Designing a nanobody against an Alba-like protein from Aphidomorpha

The chemical problem here is a surface made almost entirely of beta strands, where hydrophobic side chains sit among acidic, basic and neutral polar ones. A binder has to cover the greasy parts without taking water away from polar groups that it cannot pair with.

The target is the DNA/RNA-binding protein Alba-like from Aphidomorpha: MSSLAASSETALVKEVFVSLKTPLKCHISRAVKHLELDNSILILNGLGKAIKNTIEIALQLQEKFQDTIIFDIQTSTAEIKDILEPLNEDDDYEGRTRSLSSIHIKISK

The starting binder is a nanobody (VHH): QVQLQESGGGLVQPGGSLRLSCAASGTSSIIFLNGWYRQAPGKERELVASITSVDIIRYAESVEGRFTISRDNVKNTLYLQMNSLKPEDTAMYYCRDDLGDSWGQGTQVTVSS

Modelled complex:
């Protein structure tokens, strides 16, 4: 039971964050099952090291579905703030900022 | 450990507005902020608004037209603009990081009747 009461008039949206721990075939199989639904939208998100596999999934979906699906690809950069714990309890905390690249692939029929 | 920090809550009169913000604090982890939830005393936590990585937005029926969710993907900060506030909007508001399966600490919104 979802805590969001989704409207029945909108597309069936599924959002996936590609995991390097999940076999590529598993991601593809789940994606195919969703895209076989009418009026479906699939969002694949690849963060950092997962970008390569996210692109590979999209390419295999393109091979399977050909011109029945439409890709919309966006890239983004997220800022991640690291708070470095001091070596001594008397020292001040330090903040550091780093960037993480991401790819977001919207796949629709 | 990453902790989500909500801010912007407070006491406001009916018809007023508030803007909530949520950002990560603590040690580094990859997060993806995608939703606002609320919990009134004695009630279950309920979704208020959600936004996907490609800006597909959903609202709870009770807030549609009055609330606006947005996200700054560069700063990874989630916002909730709350207009035309009603006493029934009184609740603790939480942001959610769906990727990390974590919640913020909450910020109280109180709309005086």
């Amino acid at each position: 039971m979802s805590s969001l009461a989704a409207s029945s008039e909108t597309a069936l949206v599924k959002e996936v964050f590609v995991s390097l721990k999940t076999p590529l075939k598993c991601h593809i199989s789940r994606a195919v099952k969703h895209l076989e639904l009418d009026n479906s939208i699939l969002i694949l998100n690849g963060l950092g090291k997962a970008i390569k596999n996210t692109i590979e999934i999209a390419l295999q979906l393109q091979e399977k579905f050909q011109d029945t699906i439409i890709f919309d690809i966006q890239t983004s950069t997220a800022e991640i703030k690291d708070i470095l714990e001091p070596l001594n309890e008397d020292d001040d905390y330090e903040g550091r900022t780093r960037s993480l690249s991401s790819i977001h692939i919207k796949i629709s029929k | 450990q990453v902790q989500l920090q909500e801010s912007g809550g407070g006491l406001v009169q009916p018809g007023g507005s508030l803007r909530l913000s949520c950002a990560a604090s603590g040690t580094s982890s990859i997060i993806f902020l995608n939703g606002w939830y609320r919990q009134a005393p004695g009630k279950e936590r309920e979704l208020v608004a959600s936004i996907t990585s490609v800006d597909i937005i959903r609202y709870a029926e009770s807030v549609e037209g009055r609330f606006t969710i947005s996200r700054d993907n560069v700063k990874n900060t989630l916002y909730l603009q709350m207009n035309s506030l009603k006493p029934e909007d009184t609740a603790m508001y939480y942001c959610r990081d769906d990727l990390g399966d974590s919640w913020g600490q909450g910020t109280q919104v109180t709309v005086s009747s």

Numbering runs sequentially along each chain and follows no antibody scheme. All structures and binding effects below are computed estimates that only experiments could confirm.

In the starting model, the binder's CDR1 lies along the target's I80 to I83, with I30 and F32 reaching toward L47, L100, F17 and H104 of the target. CDR2 sits over the target's V13, E15, I41, I43 and N45, and L99 in CDR3 touches the target's F17. Each trial mutates the parent sequence, meaning the best binder so far, and is compared with it.

Applied to the starting binder, T to S at position 52 is predicted to be highly detrimental to binding. This CDR2 threonine rests against the target's E15 and I43, and with serine the complex cannot be modelled reliably. Serine keeps the hydroxyl but lacks the methyl group, so that small piece of nonpolar, beta-branched bulk probably matters to the fit.

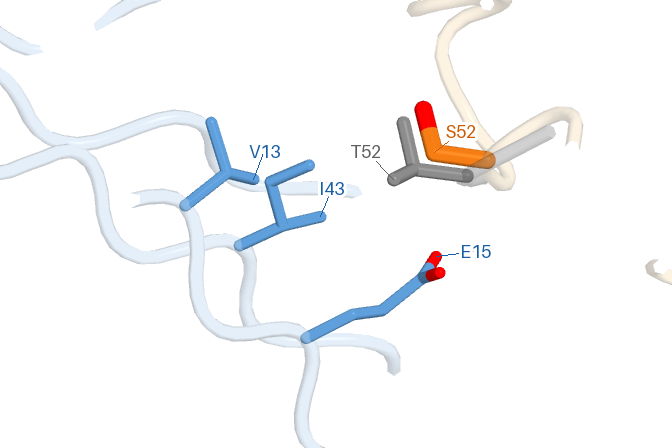
T to S at binder position 52 near target V13, E15 and I43, with the old side chain gray, the new one orange and target residues blue. Only one of the repeated predictions is pictured each time, with dashes for its possible hydrogen bonds; only those that persist from model to model count as bonds in the text.

Given V to I at position 54 and L to F at position 99, the model would expect diminished binding. In the parent, V54 meets the target's I43 and K106, and L99 meets its F17. The variant has no dependable placement. Both replacements stay hydrophobic but are larger, so crowding is plausible at either site.

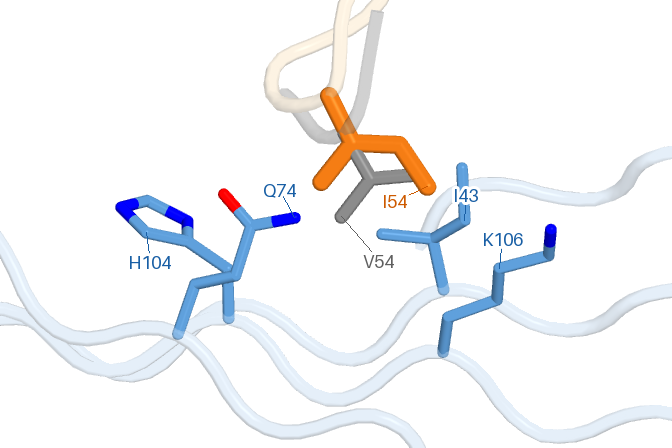
V to I at position 54, with target I43, Q74, H104 and K106.

In silico, S to Y at position 29, S to G at 53 and L to H at 99 should lower affinity sharply. The binder's S29 only grazes the target's I80, but S53 hydrogen bonds to the target's E15 and N45 and lies against its H104. Glycine has no hydroxyl to offer there, and histidine brings polarity next to the target's F17. With no trustworthy complex to inspect, the blame cannot be divided.

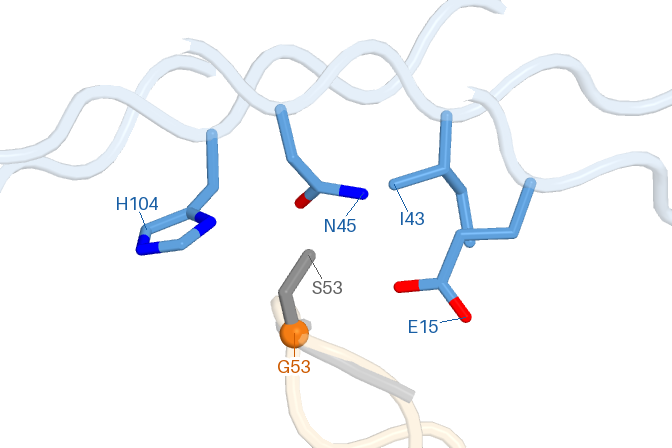
S to G at position 53, with target E15, I43, N45 and H104.

If the binder takes S to K at position 28, S to W at 53 and R to S at 58, it is predicted to bind far less strongly. The parent's S28 touches the target's D82, and its R58 hydrogen bonds to the backbone of the target's A11. Serine probably cannot reach that far, and tryptophan puts a large ring where a small hydroxyl made polar contacts. The model finds no convincing arrangement.

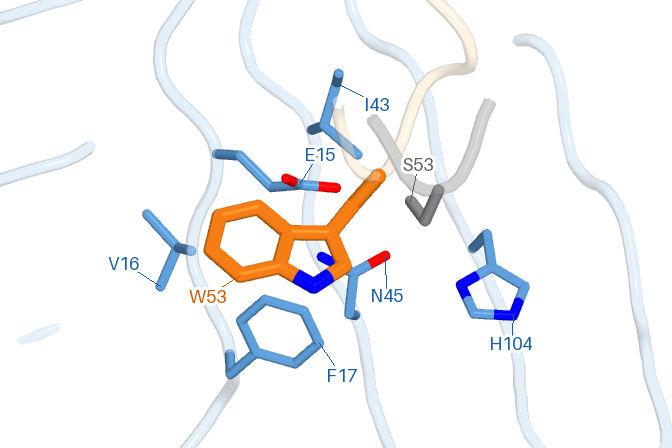
S to W at position 53, overlaid on the parent's pose, with target E15, V16, F17, I43, N45 and H104.

Mutating L to R at position 99 leaves the predicted hold on the target much looser. Leucine gives the target's F17 a compact hydrocarbon partner, and with arginine the binder's placement becomes uncertain. Arginine can stack on aromatic rings, but here its length and charge seem a poor substitute.

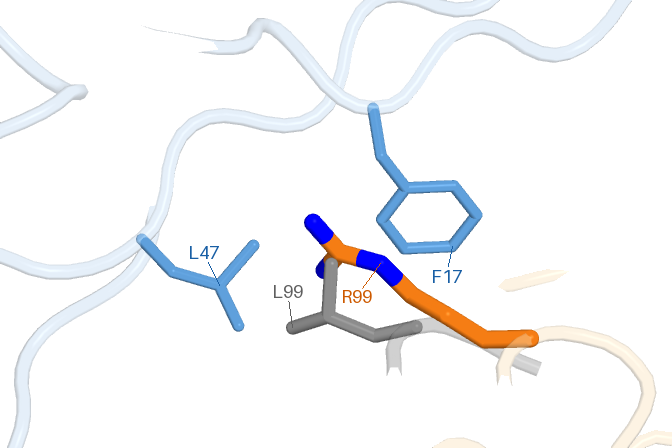
L to R at position 99, with target F17 and L47.

Next door, D to A at position 98 is predicted to be beneficial for binding. The aspartate has no consistent contact with the target, whereas the alanine sits against the target's F17. A methyl group probably suits the edge of this hydrophobic patch better than a carboxylate that needs to stay hydrated. The A98 variant becomes the parent sequence.

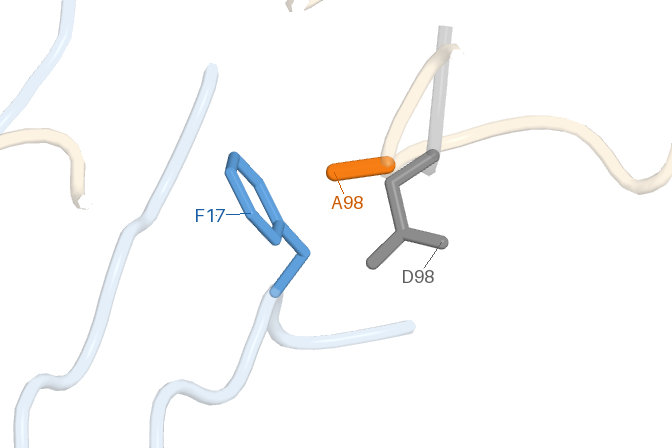
D to A at position 98, with target F17.

With G to F at position 26, S to I at 28 and S to N at 53, the model would expect greatly diminished binding. In this parent, G26 and S28 only skim the target's K81 to I83, and both become bulky and hydrophobic. Asparagine can still hydrogen bond, but it has a longer reach than the serine that meets the target's E15 and N45. No reliable structure emerges to separate these effects.

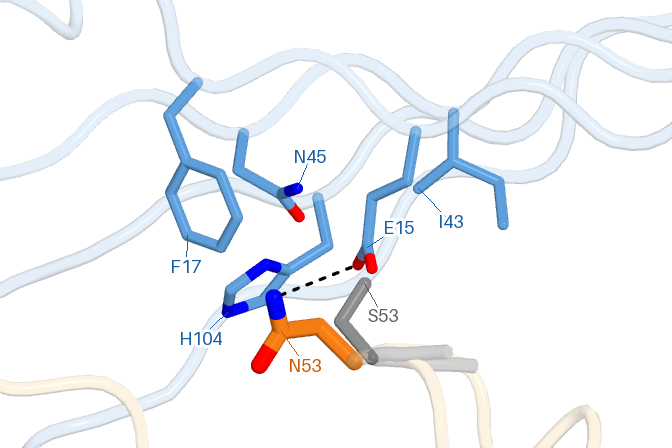
S to N at position 53, with target E15, F17, I43, N45 and H104.

In silico, S to R at position 53 with I to G at 56 should reduce affinity severely. Arginine might look like a partner for the target's E15, but it is far larger than the serine it replaces. Glycine also removes the side chain covering the target's V13 and I41. Either could explain why the model cannot settle on a complex.

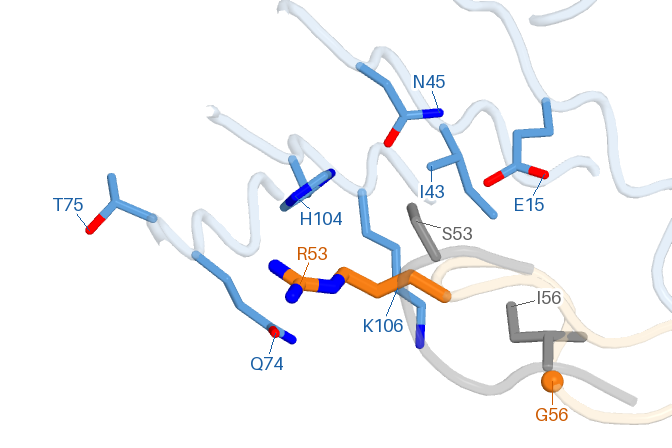
S to R at position 53 and I to G at 56, overlaid on the parent's pose, with target E15, I43, N45, Q74, H104 and K106.

If the binder takes S to D at position 28 and I to V at 31, it is predicted to bind more strongly. Where serine brushed the target's K81 and D82, aspartate forms a salt bridge with the target's R98 and a backbone hydrogen bond to D82, despite sitting near that like charge. The binder's S29 also gains a hydrogen bond to the target's K81 backbone, and S53 gains one to the target's H104. Position 31 has no lasting contact either way, so the salt bridge is an attractive explanation, though it is not tested alone. Both mutations carry forward.

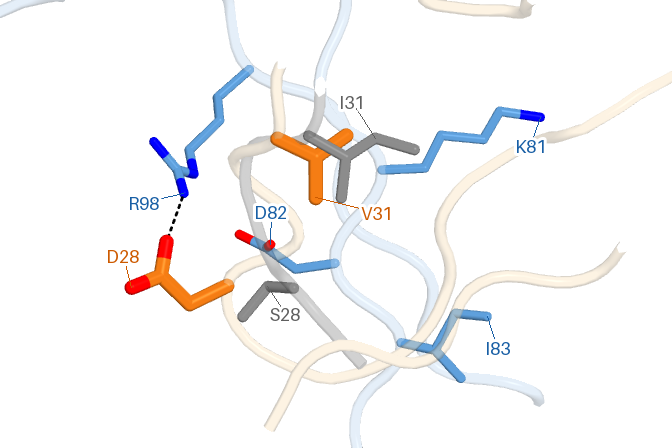
S to D at position 28 and I to V at 31, with target K81, D82, I83 and R98.

Together, D to S at position 28, I to L at 30 and D to G at 55 leave the modelled hold looser. L30 touches the target's L47 and I80 as well as L100, its predecessor's partner, while position 55 stays out of contact. However, the salt bridge to the target's R98 gives way to a backbone hydrogen bond, and the binder shifts. Its S29 and framework V74 lose their bonds to the backbone of the target's K81 and E79. The wider hydrophobic contact apparently does not compensate.

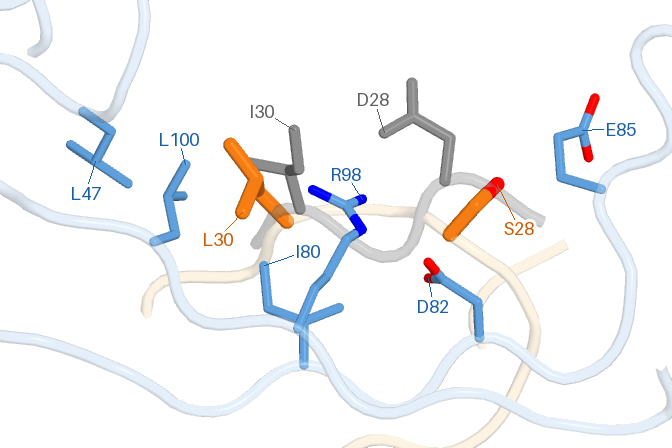
D to S at position 28 and I to L at 30, with target L47, I80, D82, E85, R98 and L100.

The combination of D to Y at position 28, I to W at 30 and S to L at 53 is predicted to be very detrimental. It removes the charge paired with the target's R98, puts a large ring by the target's L100, and deletes the hydroxyl in its E15, N45 and H104 cluster. The resulting complex is too uncertain to show which matters most.

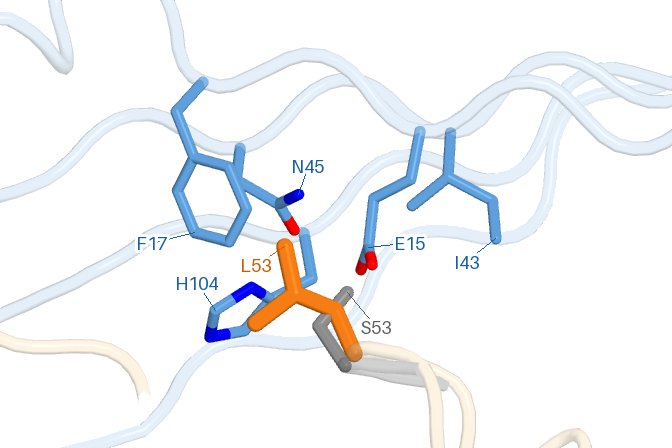
S to L at position 53, overlaid on the parent's pose, with target E15, F17, I43, N45 and H104.

Given I to W at position 30, T to N at 52 and V to Q at 54, the model would expect much poorer binding. Here S53 is untouched, yet no credible binding mode appears. Both of its neighbours normally lean on the target's I43, and polar amides are probably worse partners for it. The tryptophan may also be too large for the space by the target's L100.

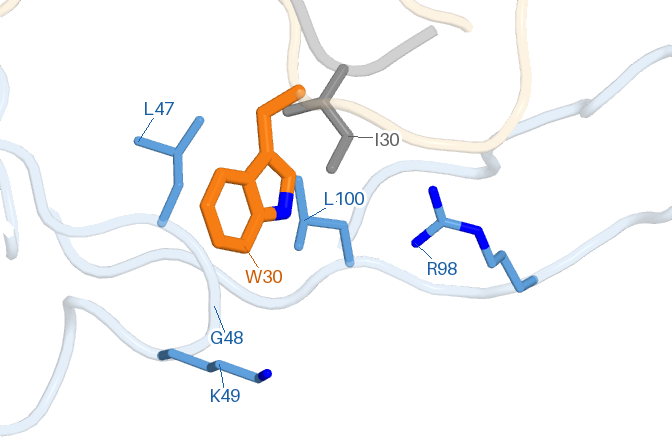
I to W at position 30, overlaid on the parent's pose, with target L47, G48, K49, R98 and L100.

In silico, I to Y at position 30, F to I at 32 and L to M at 99 should lower affinity. The binder's I32 and M99 still reach the target's F17, and Y30 adds the target's A78 to the existing L100 contact. But the binder's D28 and S29 lose hydrogen bonds involving the target's D82 and K81. The new shapes may keep the hydrophobic contacts at the cost of CDR1's alignment.

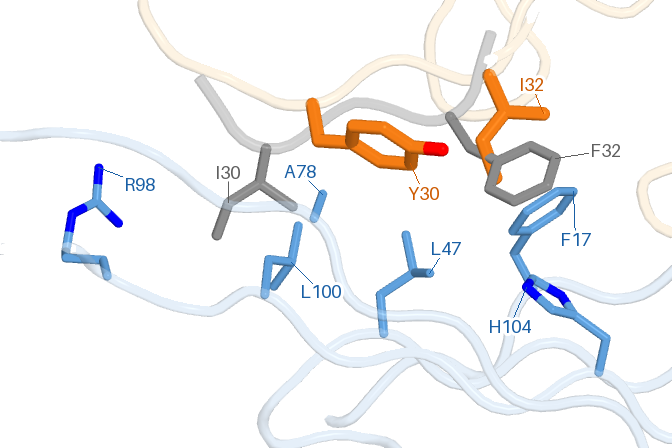
I to Y at position 30 and F to I at 32, with target F17, L47, A78, R98, L100 and H104.

With N to D at position 34, the binder is predicted to bind less strongly. The asparagine has no regular target partner, while the aspartate places a negative charge near the target's E15. The binder's S29 and V74 also lose their hydrogen bonds to the target backbone. Repulsion is a reasonable guess for this parent.

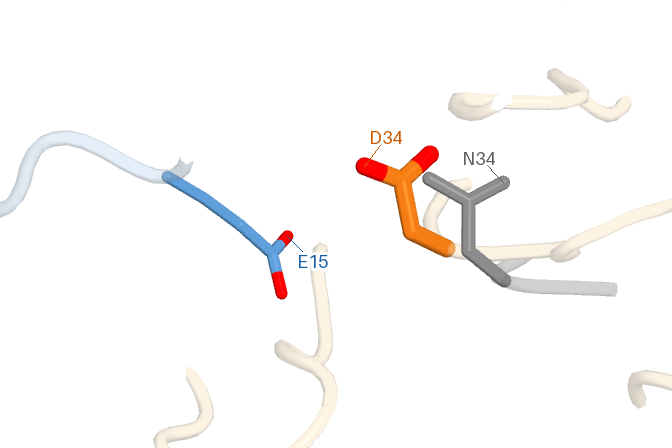
N to D at position 34, with target E15.

Changing V to L at position 54 loosens the predicted hold. Leucine keeps the target's I43 and K106 and also reaches its Q74 and H104. The binder moves, however, and although its I30 picks up the target's I80, D28 loses its salt bridge and backbone hydrogen bond, and S29 its bond to the target's K81. Extra bulk in CDR2 seems to pull CDR1 out of position.

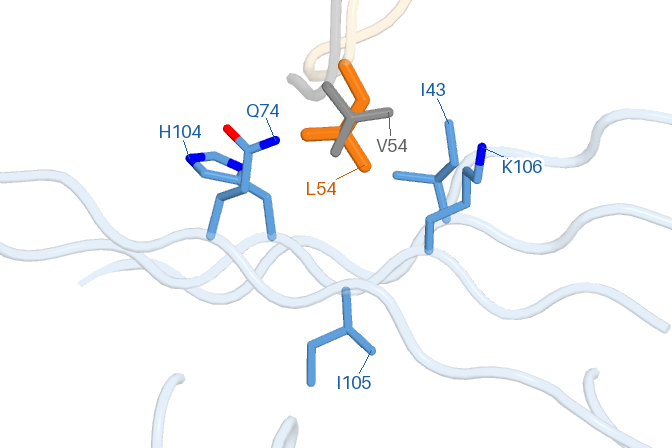
V to L at position 54, with target I43, Q74, H104, I105 and K106.

Applied to this binder, T to P at position 27 is predicted to be roughly neutral. Threonine lightly touches the target's D82 and I83, and proline extends that faint contact to L84 and R96. The backbone hydrogen bond from the binder's D28 to the target's D82 disappears, suggesting that it is not essential by itself. The parent keeps T27.

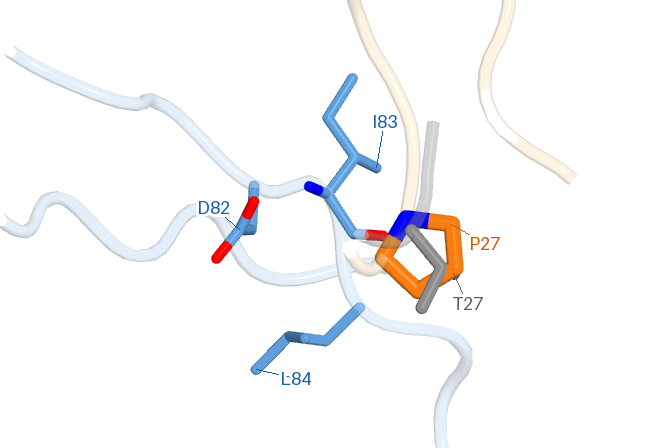
T to P at position 27, with target D82, I83 and L84.

Given N to D at position 34, D to G at 55 and G to N at 100, the model would expect improved binding. The binder's D34 again lies near the target's E15, and positions 55 and 100 make no sustained contact before or after. Its I30 gains the target's I80, while D28 loses its backbone bond to the target's D82. These contacts do not really explain the gain. Since D34 alone was unfavourable, one or both companions must matter, perhaps by offsetting its charge or reshaping the loops. All three enter the parent sequence.

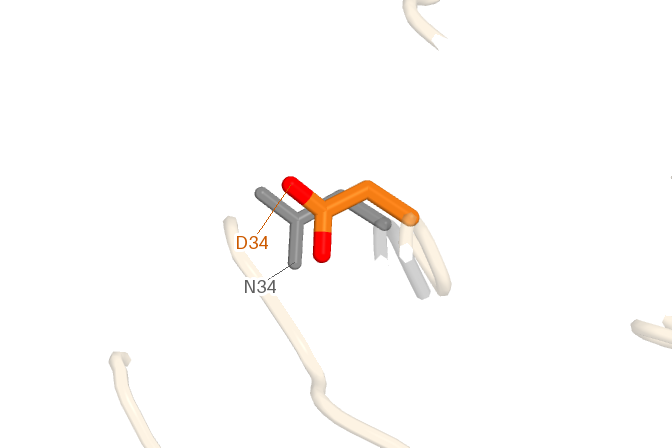
N to D at position 34, with no target residue close enough to be drawn.

In silico, S to T at position 53 should cut affinity drastically. Threonine keeps the hydrogen bonds to the target's E15 and N45 and the contact with H104, and it also presses against F17 and N45. Meanwhile the binder's G26 and S29 lose hydrogen bonds along the target's K81 to I83. The site appears so tight that even an added methyl disturbs the fit elsewhere.

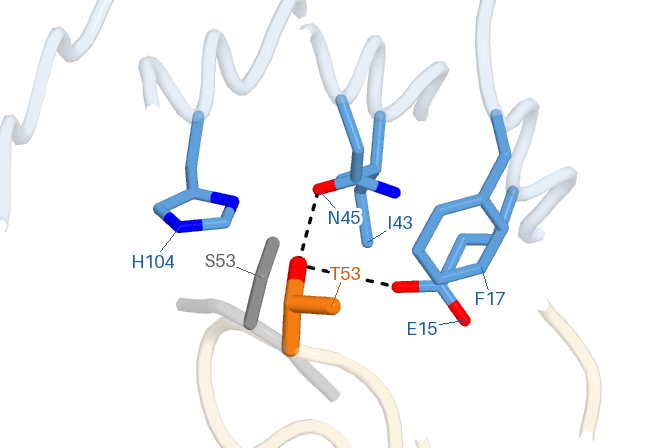
S to T at position 53, with target E15, F17, I43, N45 and H104.

If the binder takes T to D at position 27, S to D at 53 and A to G at 98, it is predicted to bind far more weakly. One new carboxylate replaces a residue near the target's D82 and E85, and the other replaces a hydrogen bond donor to its E15. Glycine removes the methyl against the target's F17. Each is a plausible liability, and the model offers no dependable complex.

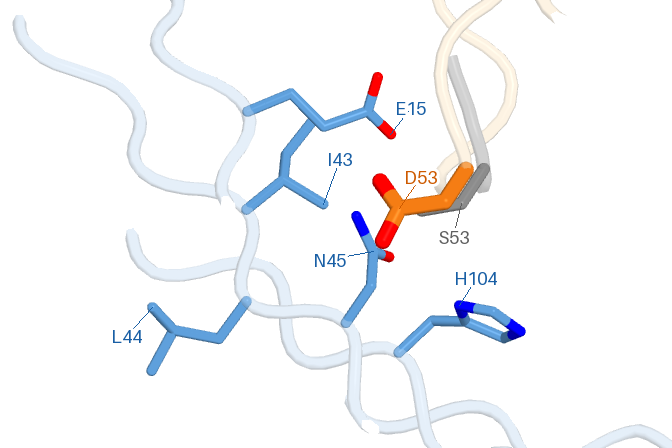
S to D at position 53, overlaid on the parent's pose, with target E15, I43, L44, N45 and H104.

The best design overall therefore carries S to D at position 28, I to V at 31, N to D at 34, D to G at 55, D to A at 98 and G to N at 100. It is predicted to bind far better than the starting binder, and its interface is modelled with confidence.

Its sequence is: QVQLQESGGGLVQPGGSLRLSCAASGTDSIVFLDGWYRQAPGKERELVASITSVGIIRYAESVEGRFTISRDNVKNTLYLQMNSLKPEDTAMYYCRDALNDSWGQGTQVTVSS

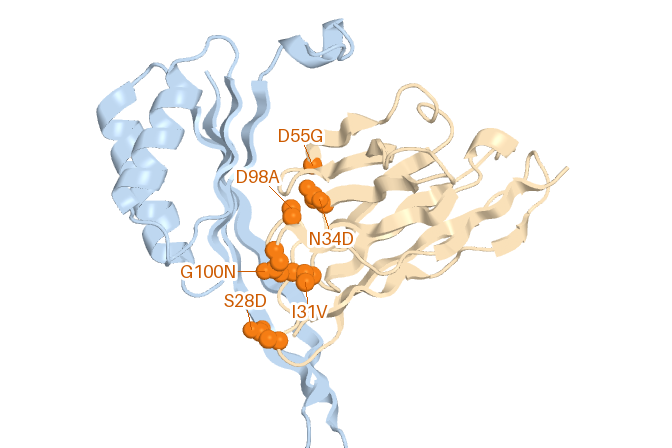
The final complex, with the target pale blue, the binder pale orange and the side chains that differ from the start as orange spheres.

What the predictions favour for this target is a close fit of mostly modest side chains. In CDR2, they favour serine at 53 for the target's E15, N45 and H104. Every variant that replaces it fares much worse, though only threonine is tested alone. Around it, the binder's T52 and V54 cover the target's I43, and I56 covers V13 and I41. The target's F17 is best served by nonpolar partners, here F32, A98 and L99.

In CDR1, the predictions favour isoleucine at 30 against the target's I80 and L100, and aspartate at 28 facing its R98. They also favour keeping the binder's G26, S29 and framework V74 hydrogen bonded along the target's E79 to I83 strand. The things to avoid are added bulk at 53 or 54, trimming T52 to serine, charge at 98 or 99, and D34 without its accompanying mutations. A side chain that touches more of the target is not favoured when it costs the binder its alignment with that strand.